# Shaping a minibinder against a LysR family regulator

A tryptophan, with its broad indole ring, was the most distinctive residue of the site addressed here on a LysR family transcriptional regulator from an Alphaproteobacteria bacterium. The starting design was a 71-residue minibinder.

Target sequence: MAKPTLRIDLEGGGAIGPGKARLLELIRETGSLAAAARGLRMSYRRAWLLVNSLEQSFGLDMTRAQAGGRSGGRTELTEAGHAILATYRAAERACLRATAKPLAALDALVRSEPQRNQAGAKAAVVGLKSCAKRQKRVQSKTAATASDKT

Starting design: MIVRGKEVEGTYLFVIIDDDGNAYAMNVKDSDIEKLKKLGLDDFLKEHEREKITVEDALEVIKEFEEEEEE

In silico complex, binder last:
């Protein structure tokens, strides 16, 4: 089933998309940038770079460290971090609602064009059969996330 | 004690592994770098907030810093 991927580009440069939003969510949930990075299967440094990219994009701190003794400090979202995450998710929900009909139409076109999975030896022969019989891709090989980098 | 730091876009990431085997990450802005120069590292660390991380995370960051220096 087709779904949109939302990337919001800012006039001053920078962007927020699903990856940066998920990182903020994991920081909020775990209280740790290191744990959030592990949840996304990325190094601590890469997660840190994504947070810094957001901070540069918005000109606001997204996280703050809390003092901690031997148990270690924690990392939490600032008020700005919470607001930006909430705004992104609200925009994402609105995008899903607004695109529901066109994406359903896109799904119908994919179901009616089966040759791609049979494109090998059988596409030319099977073209006379029902076009809707083909196995549906959960996600196109053109997955928009592959081209949407932040 | 091991301390390593690298600048990215006006912010420094420092990684510290102390003699007790605890590891930390510390985010230092350009605005704080003059304080670091004035205070020296030991005094600056007493005043600056940091996140506890695993030693494995710290070593990975250090390895990444060293790979970047090899150009």

All structures were computer models, and every effect on binding was predicted from them rather than measured.

The tryptophan, Trp48, lay in a target helix and met Val8, Thr11, Leu13 and Asn27 from the binder's strands. A binder loop reached the target's Ser32 and Ala65, and the binder's third helix faced Arg38, Tyr44 and Arg45. Each step mutated the best binder so far, called the reference, and was compared with it.

## Step 1: alanine 25 to glycine and lysine 29 to tyrosine

The modelled interaction got stronger, and this pair of third-strand mutations was carried forward. Ala25 had rested against the target's Tyr44, which glycine only grazed. Lys29 had formed a salt bridge with the target's Asp61, whereas tyrosine merely brushed Asp61 and Glu55. The binder's Leu13 gained contact with the target's Arg45, but these changes did not readily explain the improvement, and neither mutation could be credited alone.

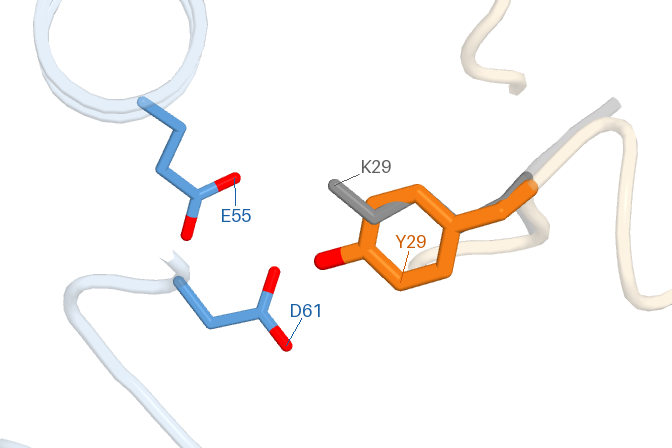
Lysine 29 to tyrosine beside the target's Glu55 and Asp61, with the old side chain gray, the new one orange and target residues blue. Dashes in these pictures mark polar contacts in a single prediction; the description keeps to bonds found in a majority of the models.

## Step 2: asparagine 27 to lysine

The modelled interface improved, making this design the reference. On the third strand, asparagine had touched and hydrogen-bonded to the target's Trp48. Lysine lost the hydrogen bond but still lay along the ring, and it formed salt bridges with the target's Glu55 and Asp61. A hydrocarbon stem ending in a positive charge probably suited an aromatic surface bordered by acids.

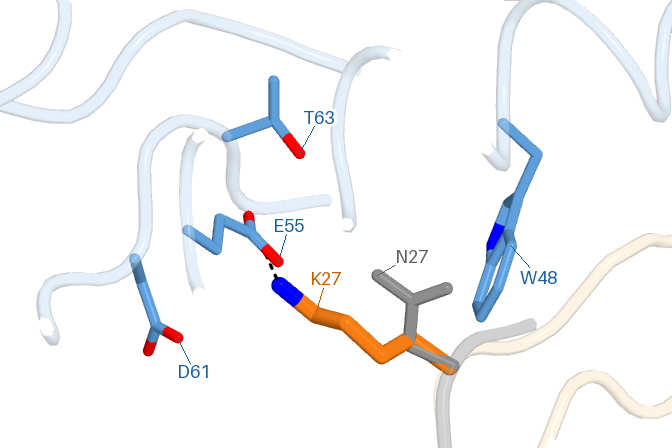
Asparagine 27 to lysine, with the target's Trp48, Glu55, Asp61 and Thr63.

## Step 3: glutamate 9 to serine and glycine 25 to alanine

Predicted binding was essentially unchanged, so the reference stood. In the loop after the first strand, serine settled against the target's Gln56, which glutamate had hardly reached. Alanine restored the third strand's contact with the target's Tyr44. Together, these closer contacts brought no evident benefit.

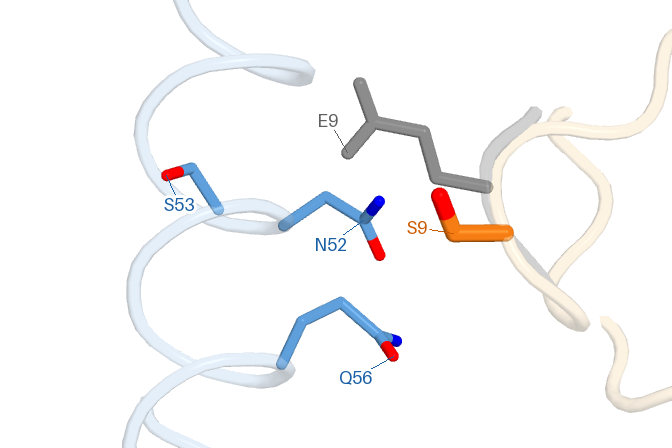
Glutamate 9 to serine, near the target's Asn52, Ser53 and Gln56.

## Step 4: leucine 13 to tyrosine

This variant was a much poorer predicted binder and was discarded. Like leucine, tyrosine on the second strand lay against the target's Trp48, and it added a hydrogen bond to Asn52. The binder's Phe65 gained contact with Trp48 while Thr11 lost it, suggesting that the larger ring disturbed the fit around the indole.

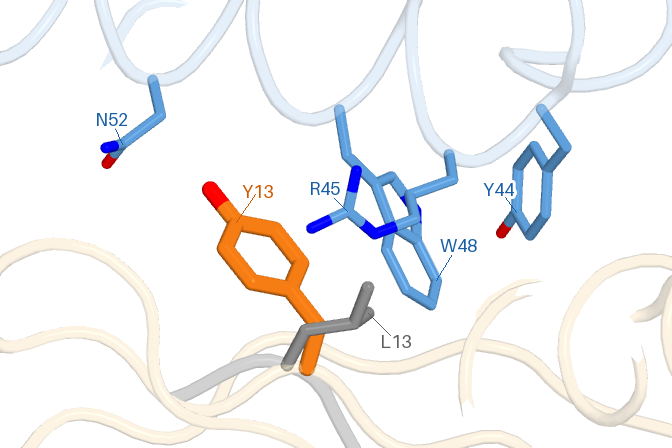
Leucine 13 to tyrosine, among the target's Tyr44, Arg45, Trp48 and Asn52.

## Step 5: lysine 52 to alanine

The modelled interaction stayed about level, and the mutation was not kept. This loop lysine had only skimmed the target's Gly73, while alanine sat against Gly72. Despite other changes, including loss of the hydrogen bond from the binder's Glu51 to the target's Ser32, the lysine side chain seemed dispensable.

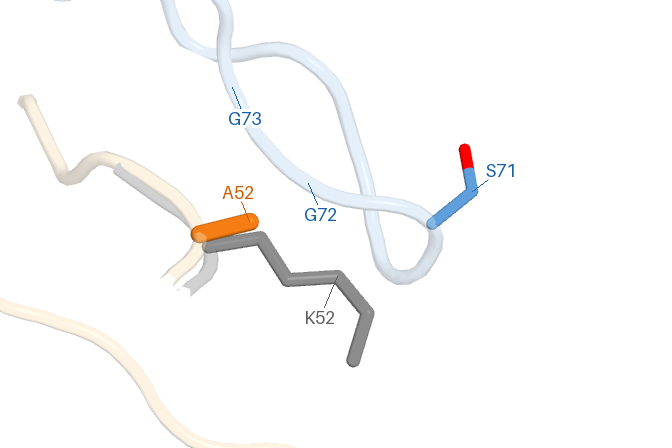
Lysine 52 to alanine, beside the target's Ser71, Gly72 and Gly73.

## Step 6: glutamate 51 to asparagine

The modelled interface deteriorated sharply, and the reference remained. From its loop, glutamate had hydrogen-bonded to the target's Ser32 and Thr75 and to the backbone of Leu33 and Ala34. The asparagine variant could not be placed reliably. Being shorter and neutral, asparagine probably could not replace a carboxylate accepting hydrogen bonds at the start of a helix.

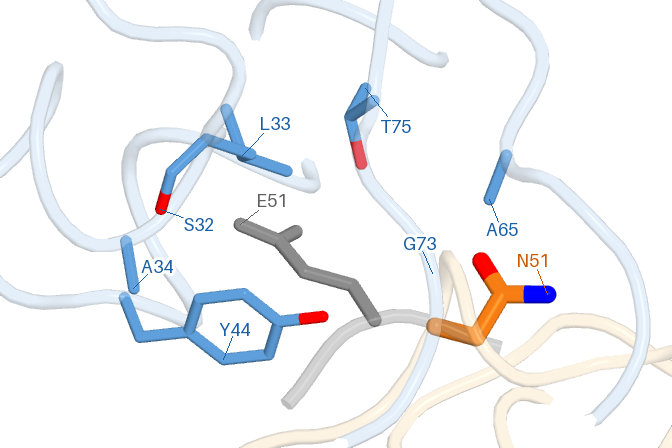
Glutamate 51 to asparagine, with the variant laid onto the earlier design's pose near the target's Ser32, Leu33, Ala34 and Thr75.

## Step 7: arginine 50 to glutamate

Reversing this loop charge made the modelled interaction far weaker, and it was dropped. Arg50 had paired its backbone with those of the target's Gln66 and Gly73 and touched Gly68. With glutamate the binder shifted, and the residue instead made backbone hydrogen bonds involving the target's Ser32 and Arg38. The binder's Thr11 left Trp48, and Lys27 lost its salt bridge to Glu55, so the cost may have come from displacing the whole interface.

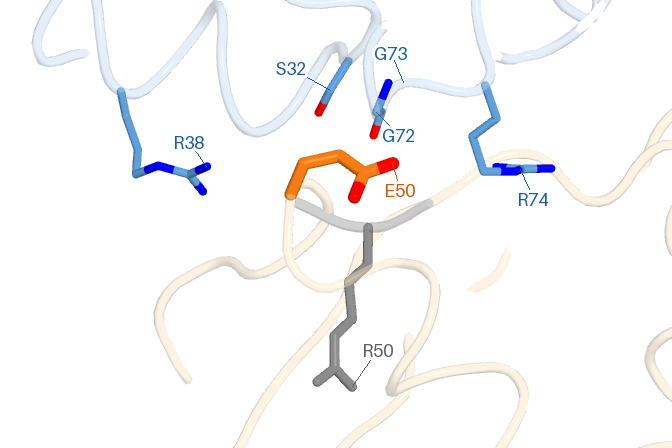
Arginine 50 to glutamate, with the old binder laid onto the new pose near the target's Ser32, Arg38, Gly73 and Arg74.

## Step 8: glutamate 9 to serine and glutamate 49 to proline

The result was a better predicted binder, and both loop mutations entered the reference. Serine again moved close to the target's Gln56. Glu49 had touched the target's Ala65 and Gln66 and hydrogen-bonded to the Ala65 backbone; proline gave up that bond and nestled against Ala65 and Ala67. Proline may have stiffened the loop, but neither mutation was tested alone.

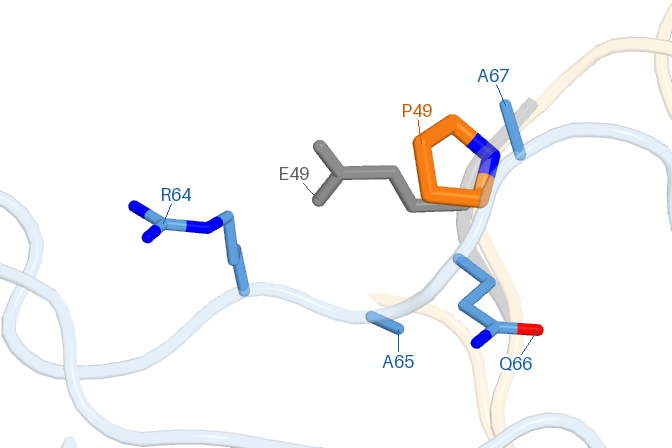
Glutamate 49 to proline, along the target's Arg64, Ala65, Gln66 and Ala67.

## Step 9: lysine 6 to threonine and lysine 27 to arginine

The modelled interface deteriorated greatly, and neither mutation survived. On the first strand, threonine reached the target's Trp48, where Lys6 had made no lasting contact. Arg27 kept the target's Trp48 and Glu55 as partners but traded the Asp61 salt bridge for a hydrogen bond to Thr63. The binder shifted, breaking Arg50's backbone pairing with the target's Gln66. Either mutation could have been responsible.

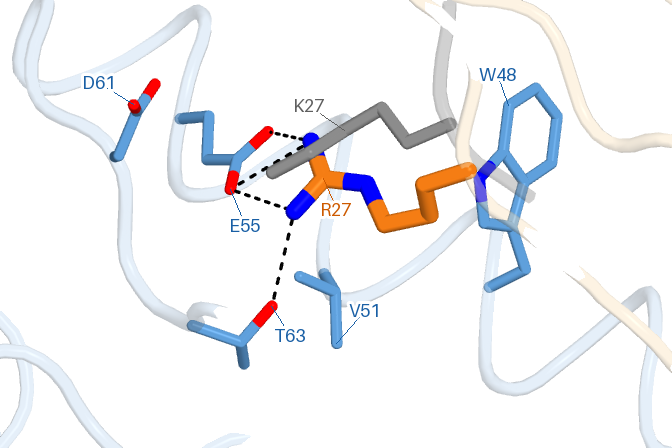
Lysine 27 to arginine, with the target's Trp48, Glu55, Asp61 and Thr63.

## Step 10: lysine 46 to glutamine and aspartate 57 to tryptophan

This pair left the modelled interaction much weaker and was set aside. Position 46, in the second helix, stayed at the fringe near the target's Gly68. In the third helix, tryptophan spread over the target's Ala34, Ala37, Arg38 and Tyr44 but sacrificed aspartate's salt bridge with Arg38. Losing that charge pair was a plausible, though unisolated, cause.

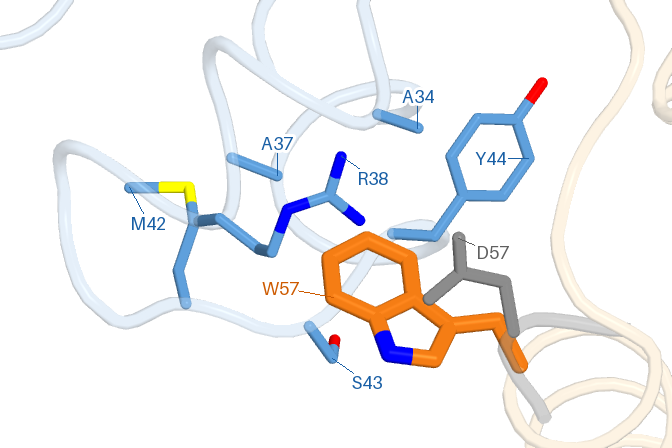
Aspartate 57 to tryptophan, against the target's Ala34, Ala37, Arg38 and Tyr44.

## Step 11: glutamate 68 to lysine

A poorer predicted binder resulted, so glutamate stayed. Near the end of the third helix, it had formed a salt bridge with the target's Arg45, which lysine scarcely approached. The binder's Glu64 took up a bridge to Arg45, but this apparently did not make up for replacing an attraction with a like charge.

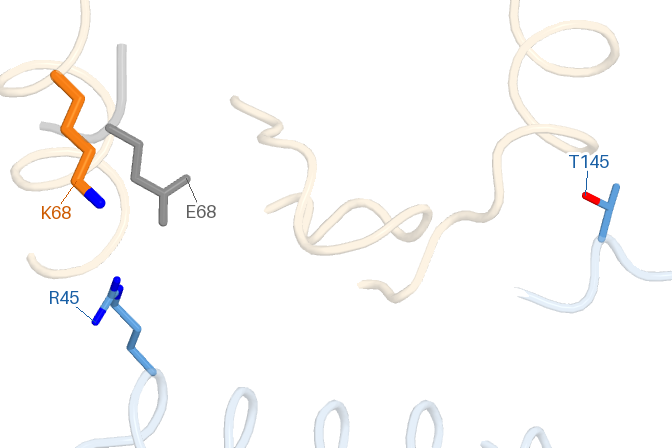
Glutamate 68 to lysine, with the target's Arg45 and Thr145.

## Step 12: valine 8 to tyrosine

The modelled interaction got stronger, and tyrosine joined the reference. On the first strand, it preserved valine's contacts with the target's Trp48 and Leu49, while adding a hydrogen bond to Arg45 and a backbone hydrogen bond with Asn52. A ring tipped with a hydroxyl seemed well matched to this hydrophobic patch with a polar rim.

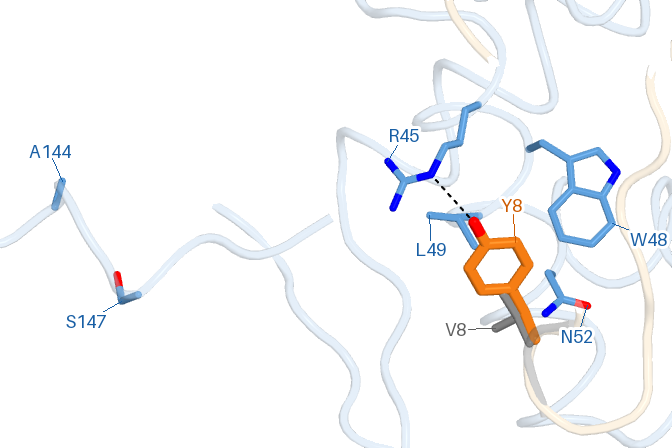
Valine 8 to tyrosine, with the target's Arg45, Trp48, Leu49 and Asn52.

## Step 13: tyrosine 8 to leucine and phenylalanine 65 to leucine

Predicted binding fell steeply, and both aromatic residues were retained. Leu8 kept the contacts with the target's Trp48, Leu49 and Asn52 but could not hydrogen-bond to Arg45. In the third helix, Leu65 still touched Arg45, as phenylalanine had. The binder's Arg50 also lost its pairing with the target's Gln66. Arg45 may have preferred aromatic neighbors, though the two effects could not be separated.

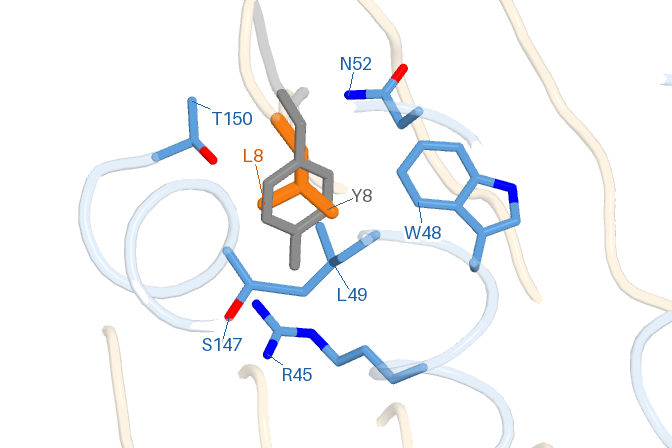
Tyrosine 8 to leucine, facing the target's Arg45, Trp48, Leu49 and Asn52.

## Step 14: threonine 11 to alanine and glycine 25 to asparagine

The modelled interface deteriorated markedly, leaving the reference in place. Alanine on the second strand maintained threonine's contact with the target's Trp48. Asn25 pressed against and hydrogen-bonded to the target's Tyr44, which glycine had only grazed. Meanwhile the binder's Ile53 lost Tyr44, Lys27 lost Asp61, and Lys52 lost its backbone pairing with Gly73. Asparagine may have crowded Tyr44, although alanine could also have contributed.

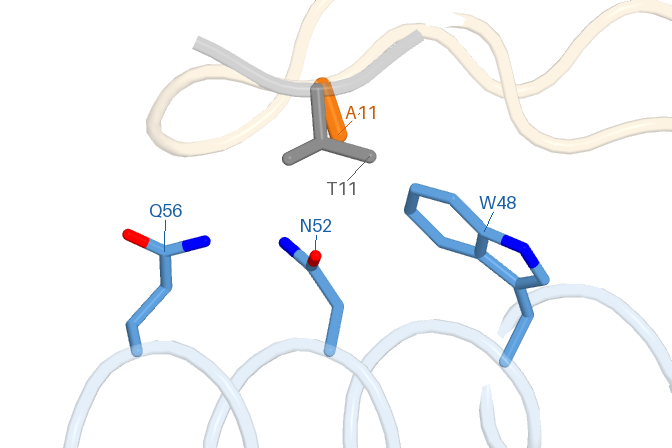
Threonine 11 to alanine, near the target's Trp48, Asn52 and Gln56.

## Step 15: glutamate 47 to serine

The modelled interaction hardly changed, and serine was not adopted. Both side chains, in the second helix, made only glancing contact with the target's Ala67, as expected of a peripheral position. The backbone hydrogen bond between the binder's Tyr8 and the target's Asn52 disappeared without apparent cost.

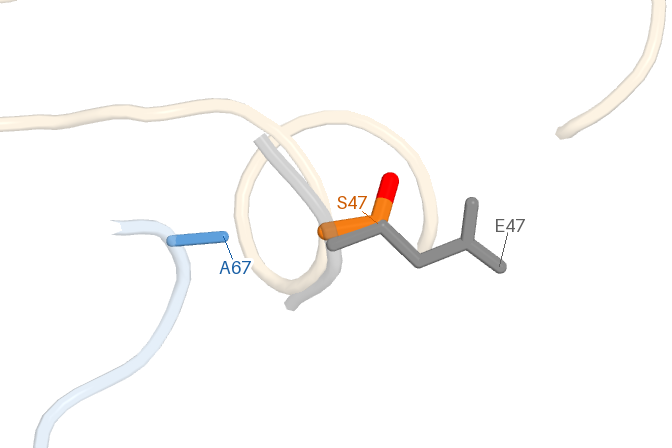
Glutamate 47 to serine, beside the target's Ala67.

## Step 16: isoleucine 53 to alanine

This was a far poorer predicted binder, and isoleucine was kept. It had lain against the target's Tyr44 from the loop before the third helix, and with alanine the model found no dependable binding position. A methyl group was probably too small to cover the ring or support the loop.

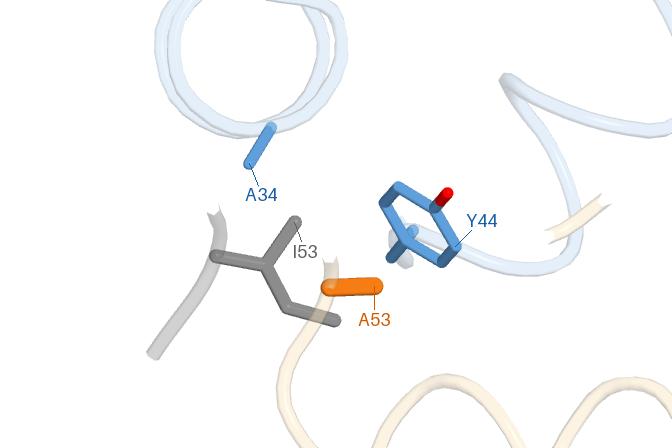
Isoleucine 53 to alanine, with the target's Ala34 and Tyr44.

## Step 17: glutamate 34 to aspartate and valine 61 to alanine

The modelled interface was neither clearly better nor worse, so the reference held. Neither acid at position 34, in the first helix, made lasting contact with the target. In the third helix, alanine largely withdrew from valine's contact with the target's Arg45, while the binder's Leu13 gained contact with Tyr44, perhaps compensating.

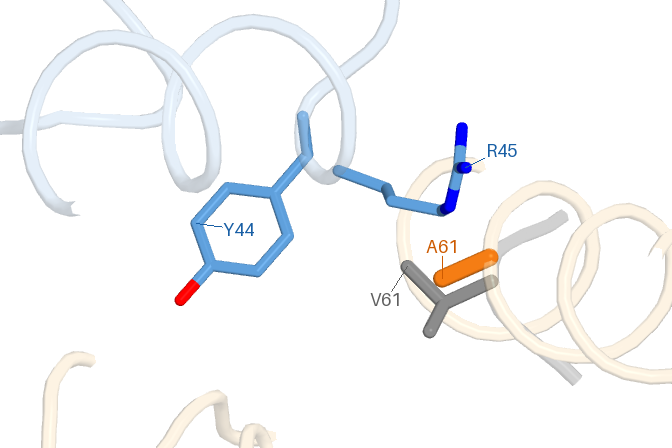
Valine 61 to alanine, near the target's Tyr44 and Arg45.

## The final design

The best design came from step 12 and carried Tyr8, Ser9, Gly25, Lys27, Tyr29 and Pro49. It was a far better predicted binder than the start, with a confidently modelled interface.

Final design: MIVRGKEYSGTYLFVIIDDDGNAYGMKVYDSDIEKLKKLGLDDFLKEHPREKITVEDALEVIKEFEEEEEE

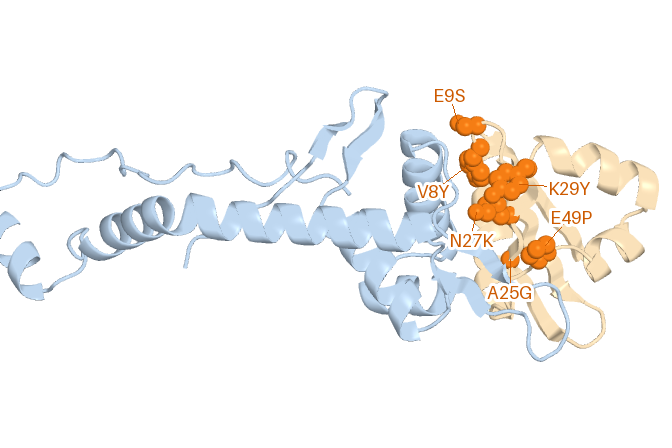
The whole final complex, with the target pale blue, the binder pale orange and side chains that differ from the start as orange spheres.

## What the target wanted from a binder

Around the target's Trp48, the predictions favored a close fit from the binder's strands: tyrosine at 8, reaching Arg45; leucine rather than tyrosine at 13; and lysine at 27, bridging to Glu55 and Asp61. In the binder's loop they favored Arg50 with its backbone pairing, a carboxylate at 51 for the target's Ser32 to Ala34, and hydrophobic bulk at 53 against Tyr44. The third helix did best with an acid at 68 facing the target's Arg45 and, less certainly, another at 57 facing Arg38. Binder positions 34, 47, 52 and 61 tolerated the substitutions tried.

The predictions argued against reversing the charge at binder positions 50 or 68, shortening the side chains at 51 or 53 and, tentatively, going beyond alanine in size at 25. A new hydrogen bond or broader contact was no assurance of stronger predicted binding when established contacts were lost with it.